# Problems on an antibody Fv against a bacterial lipoprotein

The target is a periplasmic or secreted lipoprotein from Bacteria, shown as the sequence modeled here: MERLRSANGKEVLRKLKKAGFEIVRIKGSAHYLRHPQTKRFTSVHIHGNKDIPVSLLHKIIVHQAGLKIKDFNEL

The starting binder is an antibody Fv with a heavy chain (HC) and a light chain (LC), each numbered sequentially from its first residue: VH: EVQLVESGGGLVQPGGSLRLSCAASGYSLRGRSNHWVRQAPGKGLEWVGMIYPFMDFTRFNPNFKDRFTISADTSKNTAYLQMNSLRAEDTAVYYCATAHRKYGPLYYWGQGTLVTVSS VL: DIQMTQSPSSLSASVGDRVTITCKSSQSLSDGFSPENDLAWYQQKPGKAPKLLIYWASKLQSGVPSRFSGSGSGTDFTLTISSLQPEDFATYYCQQDITLPFTFGQGTKVEIK

The predicted pose of the binder on its target:
Amino acid sequence: MERLRSANGKEVLRKLKKAGFEIVRIKGSAHYLRHPQTKRFTSVHIHGNKDIPVSLLHKIIVHQAGLKIKDFNEL
Amino acid sequence: EVQLVESGGGLVQPGGSLRLSCAASGYSLRGRSNHWVRQAPGKGLEWVGMIYPFMDFTRFNPNFKDRFTISADTSKNTAYLQMNSLRAEDTAVYYCATAHRKYGPLYYWGQGTLVTVSS
Amino acid sequence: DIQMTQSPSSLSASVGDRVTITCKSSQSLSDGFSPENDLAWYQQKPGKAPKLLIYWASKLQSGVPSRFSGSGSGTDFTLTISSLQPEDFATYYCQQDITLPFTFGQGTKVEIK
């Protein structure tokens, strides 16, 4: 089984946009995104170039955004 | 130029099954959500369900109690609606439609295919 | 599920009339993050598929005449035809696209007087 690759907030945001998510609000470091097709919702905090902890990344990508790990890693 | 063509409608007995096809052209089915909407004779519009193949994402109107499934074959640029355990109230014109890439509403529609469930 | 209620169910009008159709949702159609309300309006003529007129409550779809307009926010929305034309006699549906399942109003039939 493929494991979720590490990423910082900027890279996650880029991959979410490639997957079709649109930014709907920015509040401080928080970037809120919604997918116009699936209606799923997620948020990403941008803190420079620090990697997001893997458990939080899994929540953002798999649970909230609904992306498969393989698809996220390949984006 | 986007085009959607439904097929597979017809007369079927109660309890029977039918598979509808929606052949898409002018865009990649993988990159947009594909929806089924039905309209019983003289009635309004009812959303049946959708598939967004890029994320392997499907959703159904809960009123169908798992009798319907939606799939896609992206190599043929075609979406399918499988209907099982059909009832008289499933008699309707079935439209396929695609949402706008950025905005979500149903922008392109096919002409529909009639399903009649009757003894 | 979000319930959508249109009024009136039908109306009779003459060419040139101003026509107003209302749509009420059981929940807000704003996500609280973006300025848009996820409400669409469709026109349907007999034997034809629906045609998108308005998205985001007030944005006119490309190719739709400017006599059509949409307004409202939250739970209360309106479609207005400023000067009814012969080709506008049809049934109109509102639809929320904020969440799945998508739901439609029951329709408003606009008939010639």

None of these binders was made or tested in a laboratory; the structures and the effects on binding are all computed predictions.

## CDR-H3 and CDR-H2 near E22 and A19

**Problem.** True or false: relative to the baseline, meaning the best design so far, the substitution HC K102R in CDR-H3 would favor binding to the target.

**Solution.** False; it is predicted to disfavor binding. In the baseline, K102 only grazes the target's E22, P36 and Q37. The model finds no dependable placement for the R102 variant, so its new contacts can't be read. Both side chains are positively charged, so a change of charge can't be the reason; the bulkier arginine head may fit less well. The baseline keeps K102.

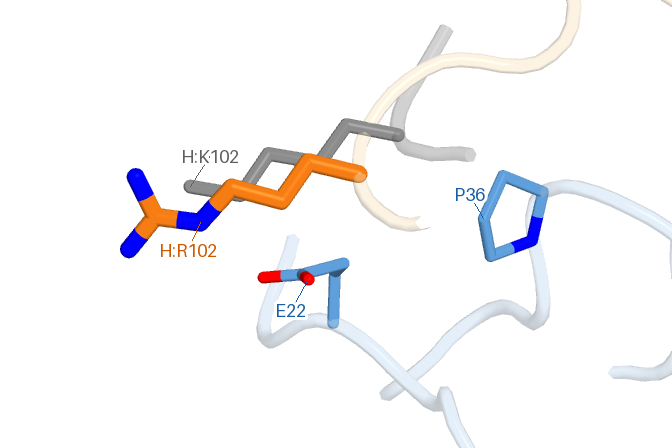
HC K102R near the target's E22 and P36, with the old side chain in gray, the new one in orange and the target's residues in blue. The close-ups each come from a single predicted structure, whose polar contacts are dashed; the description keeps to bonds found in a majority of the models.

**Problem.** I only have budget for variants that improve binding. Does HC F54R, in CDR-H2, qualify?

**Solution.** It doesn't; predicted binding goes down. F54 rests against the target's A19, a small nonpolar residue. With R54 the model settles on no reliable pose. A likely reason is that a charged side chain is a poor replacement for an aromatic ring beside a nonpolar surface. F54 stays.

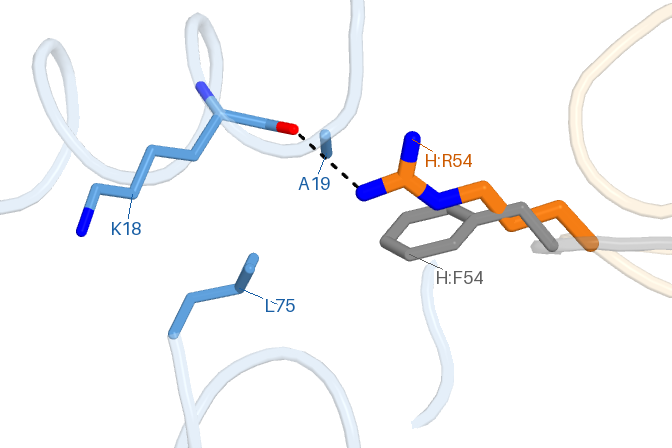
HC F54R, shown with the target's K18, A19 and L75.

## CDR-L3 at R34 and the tip of CDR-H3

**Problem.** Tell me if LC I98L, in CDR-L3, compromises binding.

**Solution.** No, predicted binding is intact, and no better either. I98 holds the target's R34 through a hydrogen bond from its own backbone, and L98 makes the same bond. Since the side chain isn't what makes this contact, exchanging two nonpolar side chains of similar size plausibly matters little. The baseline is unchanged.

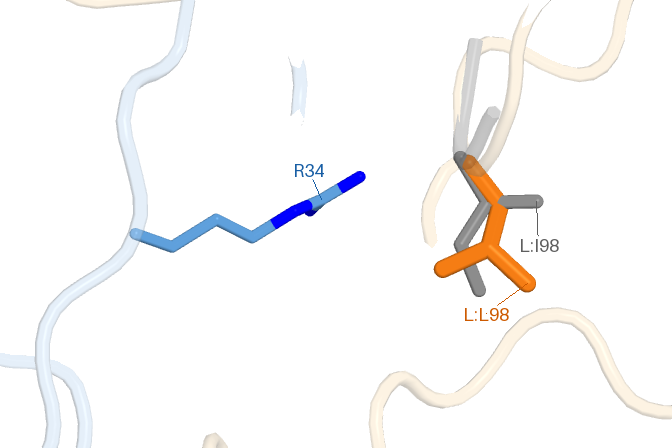
LC I98L, shown with the target's R34.

**Problem.** True or false: relative to the baseline, HC Y103K in CDR-H3 would favor binding to the target.

**Solution.** True; the variant is predicted to bind better. The contacts don't say why: neither Y103 nor K103 has a steady contact with the target. The substitution exchanges an aromatic ring for a flexible positive charge, but any benefit must be indirect or lie beyond what the model shows. K103 joins the baseline.

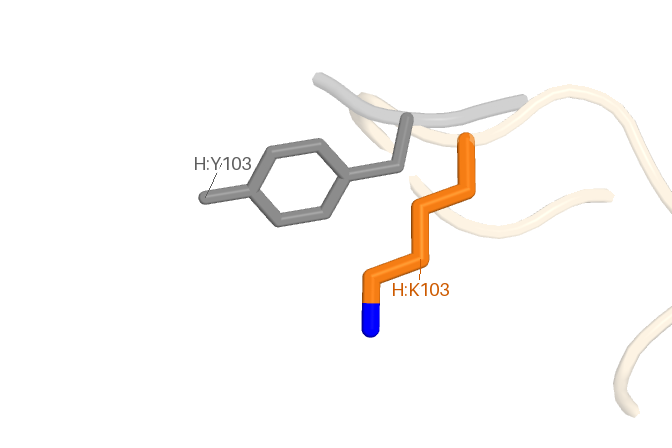
HC Y103K, where no target residue is close enough to be drawn.

## The heavy chain over Q37, T38 and R40

**Problem.** I only have budget for variants that improve binding. Does HC Y52S, in CDR-H2, qualify?

**Solution.** It doesn't; predicted binding drops sharply. The ring of Y52 covers the target's H35, Q37 and T38. Serine is far too small to cover the same three residues, which probably explains much of the loss, although the variant has no trustworthy pose to confirm it. Y52 stays.

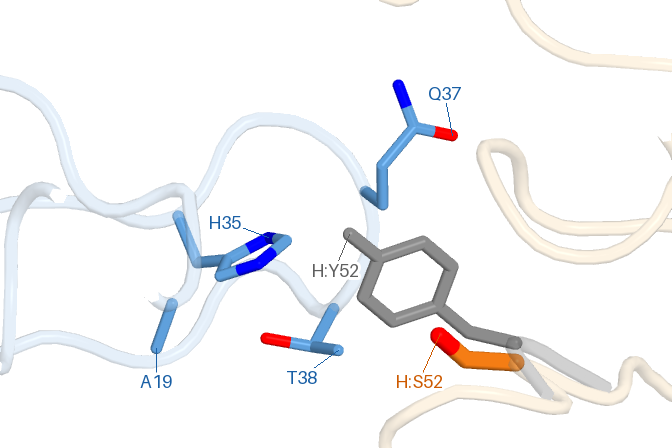
HC Y52S, with the variant laid onto the earlier design's pose, near the target's A19, H35, Q37 and T38.

**Problem.** Tell me if HC H100Y, in CDR-H3, compromises binding.

**Solution.** Yes, binding is badly compromised in the prediction. H100 gives the target's Q37 a hydrogen bond from its backbone, a bond that doesn't directly need the histidine side chain. The variant has no dependable pose, so the fate of that bond is unknown. The larger tyrosine may disturb the loop that presents it, but that is a tentative reading. H100 stays.

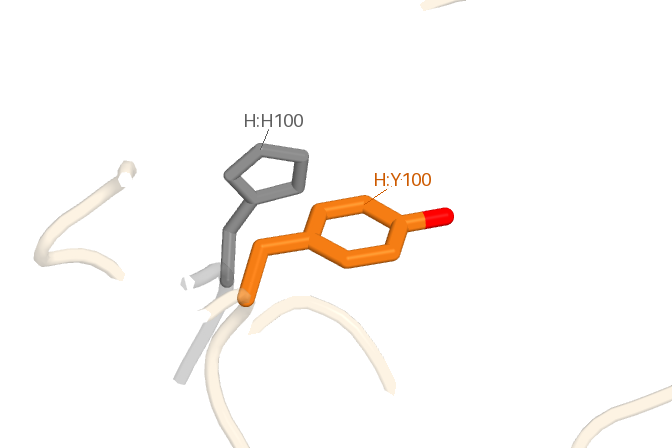
HC H100Y, with the variant laid onto the earlier design's pose; no target residue is close enough to be drawn.

**Problem.** True or false: relative to the baseline, HC F57Y in CDR-H2 would favor binding to the target.

**Solution.** False; binding is predicted to be unaffected. F57 lies against the target's T38 and R40, and Y57 does the same. The two side chains share an aromatic ring, and tyrosine's added hydroxyl finds no new partner in the model, which fits the flat result. The baseline keeps F57.

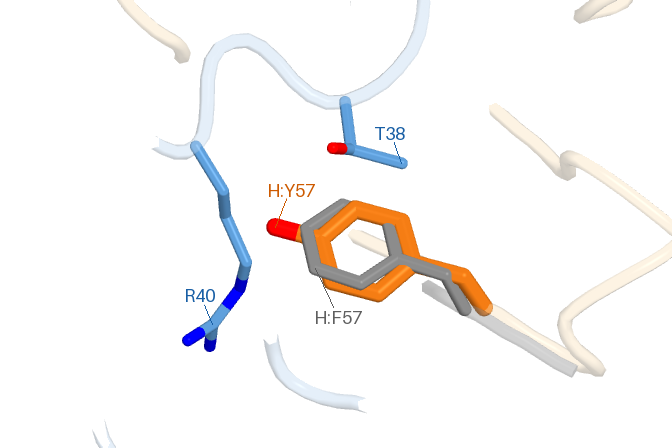
HC F57Y, shown with the target's T38 and R40.

## Light-chain loops around R34 and K39

**Problem.** I only have budget for variants that improve binding. Does LC S34N, in CDR-L1, qualify?

**Solution.** It doesn't; predicted binding is flat. S34 skims the target's V24, while N34 skims R34 instead. Nearby, LC D31 loses its salt bridge with R34, yet no penalty appears. One slight contact replacing another would plausibly change little, though the contacts don't show why the lost salt bridge costs nothing. S34 stays.

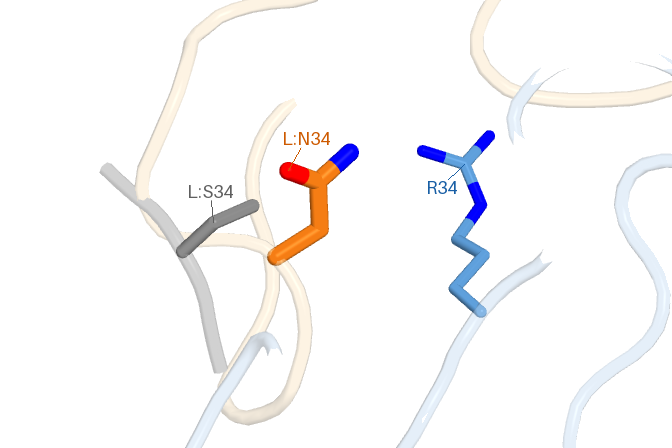
LC S34N, shown with the target's R34.

**Problem.** Tell me if LC F102W, in CDR-L3, compromises binding.

**Solution.** Yes, the prediction has binding compromised. The contacts alone don't account for it: F102 lies against the target's K39, W102 does too, and LC S34 even gains a contact with V24. Tryptophan is larger than phenylalanine, so a tighter, less comfortable fit is possible. F102 stays.

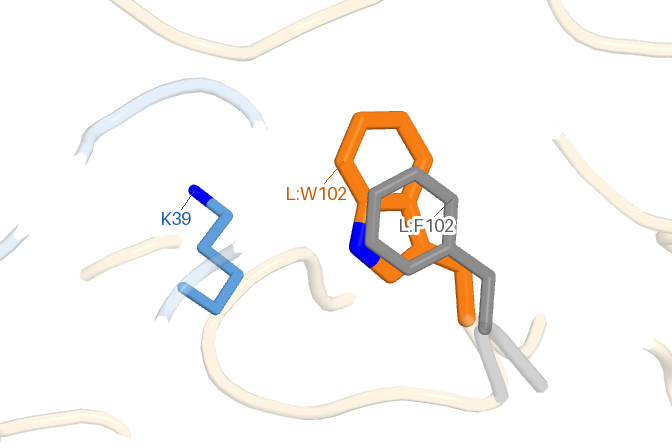
LC F102W, shown with the target's K39.

## CDR-H1 at Q37 and CDR-L3 at K39

**Problem.** True or false: relative to the baseline, HC S33Y in CDR-H1 would favor binding to the target.

**Solution.** False; it is predicted to disfavor binding strongly. S33 is closely engaged with the target's Q37, through hydrogen bonds from both its backbone and its side chain as well as direct contact. Tyrosine is much bulkier and probably crowds this close approach. The variant has no reliable pose, so that remains an inference. S33 stays.

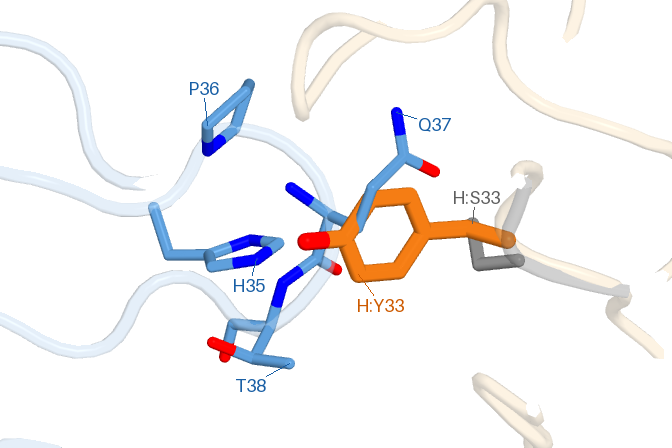
HC S33Y, with the variant laid onto the earlier design's pose, near the target's H35, P36, Q37 and T38.

**Problem.** I only have budget for variants that improve binding. Does LC L100F, in CDR-L3, qualify?

**Solution.** It qualifies; predicted binding goes up. L100 makes only light contact with the target's T38 and K39, whereas F100 lies firmly against both. The larger aromatic surface is the likely benefit. It appears to outweigh two contacts lost elsewhere, HC F57 with R40 and LC F33 with V24. F100 joins the baseline.

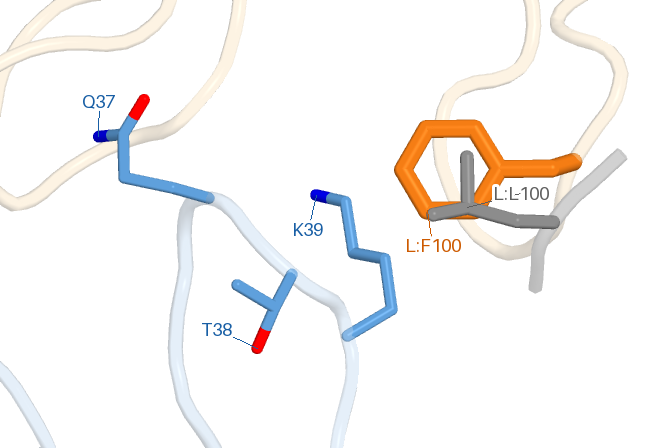
LC L100F, shown with the target's Q37, T38 and K39.

## CDR-L1 at F41 and CDR-H2 at Q37

**Problem.** Tell me if LC F33V, in CDR-L1, compromises binding.

**Solution.** No, binding is predicted to hold steady, without a gain. F33 touches the target's R25, Y32 and F41, and the smaller V33 still reaches all three. Both side chains are nonpolar, which probably lets valine stand in here. The baseline keeps F33.

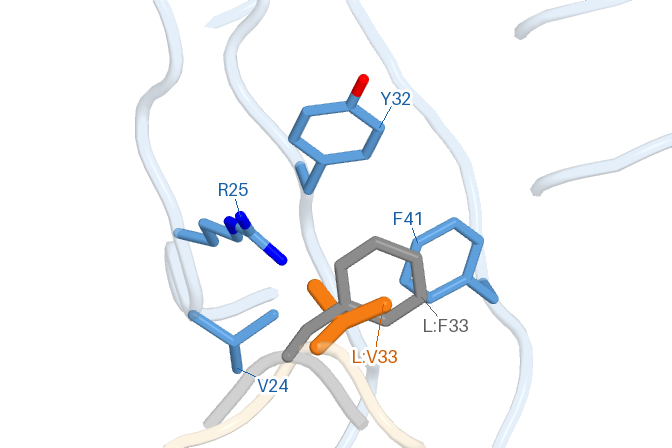
LC F33V, shown with the target's V24, R25, Y32 and F41.

**Problem.** True or false: relative to the baseline, HC Y52H in CDR-H2 would favor binding to the target.

**Solution.** True; the variant is predicted to bind better. Y52 hydrogen-bonds to the target's H35 and lies against H35, Q37 and T38. H52 gives up H35, but hydrogen-bonds to Q37 and still covers Q37 and T38. Around it, HC F54 gains L67 and D71, and HC M55 gains F21 but loses G66. HC S33 loses its side-chain hydrogen bond to Q37, and LC F33 loses R25. Histidine is a smaller ring that stays polar, which may let its neighbors settle closer to the target. H52 joins the baseline.

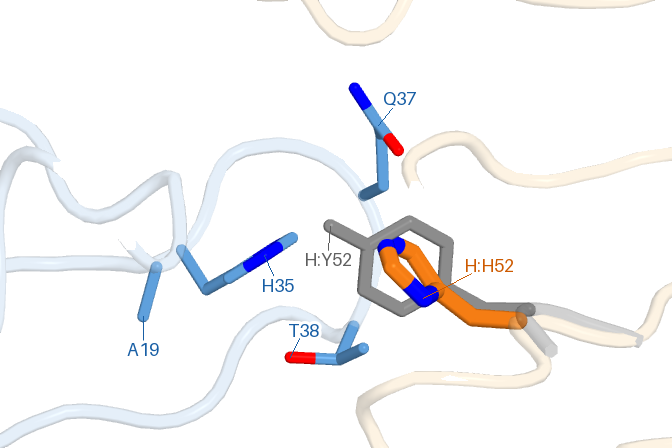
HC Y52H, shown with the target's A19, H35, Q37 and T38.

**Problem.** I only have budget for variants that improve binding. Does HC H52R, in CDR-H2, qualify?

**Solution.** It doesn't; predicted binding falls steeply. R52 finds partners: its side chain hydrogen-bonds to the backbone of the target's A19, and it lies against H35 and Q37. HC S33 regains its side-chain hydrogen bond to Q37, and LC I98 a backbone one to R34. Against that, HC F54 loses both L67 and D71, and HC A99 loses Q37. The lost contacts of F54 are a plausible reason for the drop. H52 stays.

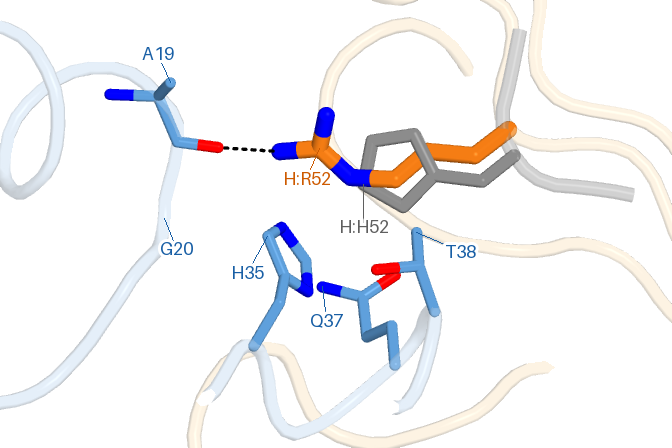
HC H52R, shown with the target's A19, G20, H35, Q37 and T38.

## Light-chain loops at K39 and F41

**Problem.** Tell me if LC F102D, in CDR-L3, compromises binding.

**Solution.** Yes, predicted binding is compromised, even though D102 forms a salt bridge with the target's K39, where F102 had lain against it. HC S33 gains a hydrogen bond to Q37, and LC F33 gains V24 and R25. However, HC H100 loses its backbone bond to Q37, LC D31 its salt bridge with R34, and LC D97 its close contact with K39. The new charge pair probably doesn't repay the aromatic surface and these other losses. F102 stays.

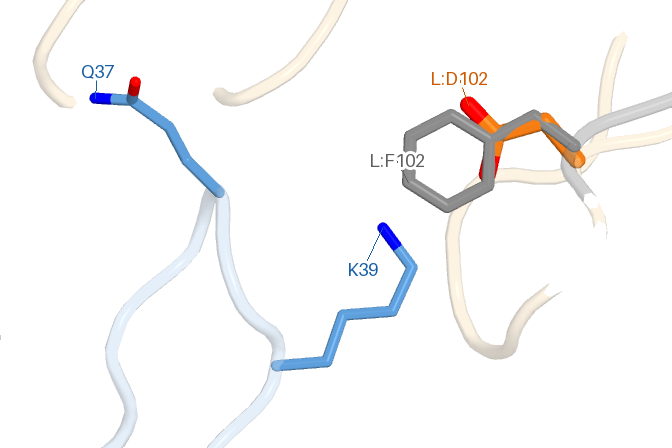
LC F102D, shown with the target's Q37 and K39.

**Problem.** True or false: relative to the baseline, LC F33K in CDR-L1 would favor binding to the target.

**Solution.** False; binding is predicted to be unaffected. F33 lies against the target's F41, and K33 does as well, probably through the nonpolar part of its long chain. Elsewhere, HC D56 loses its salt bridge with K68, with no visible cost. The baseline keeps F33.

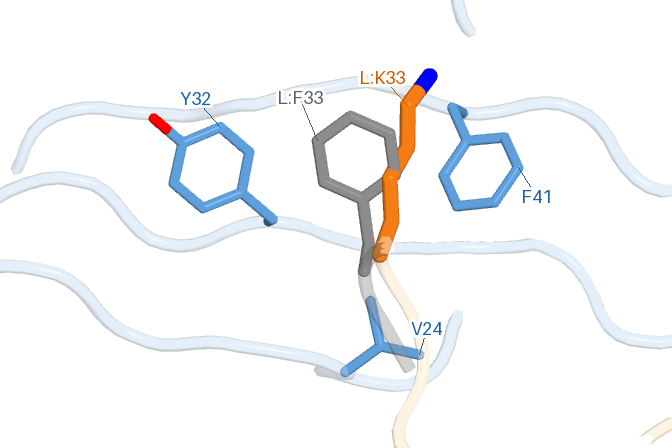
LC F33K, shown with the target's V24, Y32 and F41.

**Problem.** I only have budget for variants that improve binding. Does LC I98L, in CDR-L3, qualify on the present baseline?

**Solution.** It doesn't; predicted binding is flat. I98 now has only a slight contact with the target's K39, and L98 has slight ones with R34 and K39. LC F33 gains R25, while HC K102 loses E22. A swap between similar nonpolar side chains at a lightly used position would be expected to change little. I98 stays.

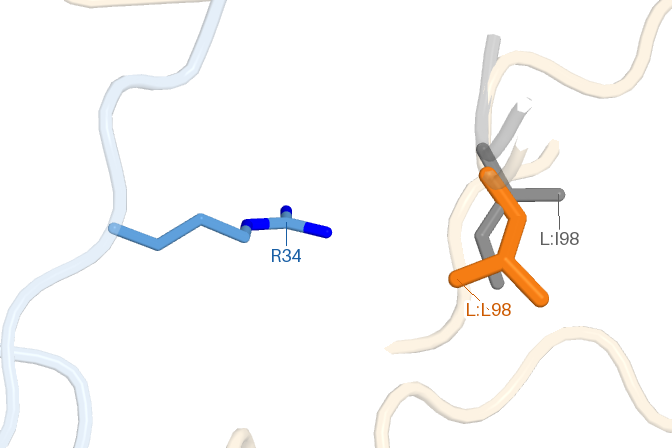
LC I98L, shown with the target's R34.

## CDR-H2 at F21 and L67

**Problem.** Tell me if HC M55F, in CDR-H2, compromises binding.

**Solution.** It doesn't; it is predicted to strengthen it. M55 already lies against the target's F21, H35, T38 and L67, and F55 keeps all four and adds G66. HC F54 gains a backbone hydrogen bond to K68 but loses A19, and LC F33 gains R25. HC D56 loses its close contact with K68, and HC K102 loses E22. An aromatic ring suits this largely nonpolar patch, which is the likely reason for the gain. F55 joins the baseline.

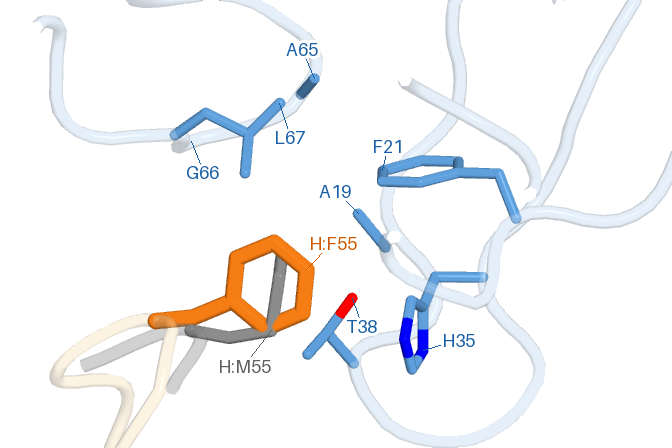
HC M55F, shown with the target's A19, F21, H35, T38, A65, G66 and L67.

## The final design

The overall best design carries HC Y52H, M55F and Y103K with LC L100F, and is predicted to bind far better than the starting design: VH: EVQLVESGGGLVQPGGSLRLSCAASGYSLRGRSNHWVRQAPGKGLEWVGMIHPFFDFTRFNPNFKDRFTISADTSKNTAYLQMNSLRAEDTAVYYCATAHRKKGPLYYWGQGTLVTVSS VL: DIQMTQSPSSLSASVGDRVTITCKSSQSLSDGFSPENDLAWYQQKPGKAPKLLIYWASKLQSGVPSRFSGSGSGTDFTLTISSLQPEDFATYYCQQDITFPFTFGQGTKVEIK

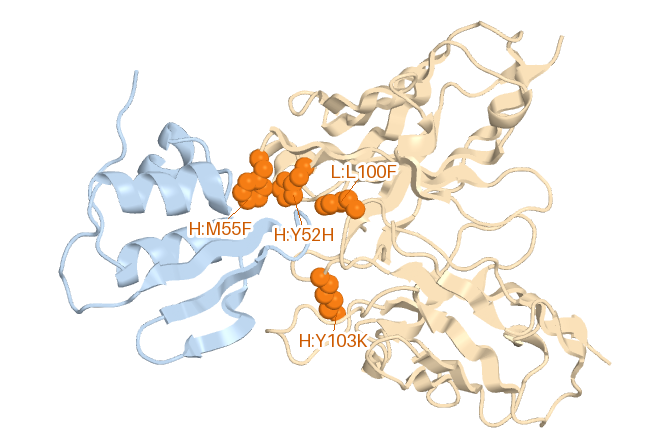
The whole final complex, with the target in pale blue, the binder in pale orange, and the side chains that differ from the start as orange spheres.

## What this target wants from a binder

The predictions favor a heavy chain centered on the target's Q37. HC S33 should stay small, since it bonds to Q37 at close range and tyrosine there is heavily penalized. HC H100 and R101 reach Q37 through their backbones; H100 tolerates tyrosine badly, and R101 is untested. HC 52 wants a mid-sized, polar aromatic side chain: histidine beats tyrosine, while serine and arginine are both far worse.

Next to it, CDR-H2 favors aromatic rings. HC F55 covers F21, H35, T38, G66 and L67, and HC F54 reaches L67 and D71, where arginine is predicted to hurt. HC 57 accepts phenylalanine or tyrosine against T38 and R40.

On the light chain, K39 favors aromatic contact from F100 and F102. At 102, both a larger ring and an acid are predicted to be worse. In the final model, acids at LC D31, D38 and D97 pair with the basic R34 and K39. They fit by charge, but none was varied, so their value is untested.

Some positions are forgiving. LC 33 accepts phenylalanine, valine or lysine, LC 34 serine or asparagine, and LC 98 isoleucine or leucine, so changes of these kinds promise little. HC K103 helps for reasons the contacts don't reveal, and HC K102 is predicted to be better left as lysine.

What to avoid, then, is bulk at HC 33, arginine at HC 52 or 54, and the loss of aromatic surface at HC 52 or LC 102. A new hydrogen bond or salt bridge isn't enough by itself: HC H52R and LC F102D each gain one and are still predicted to bind worse.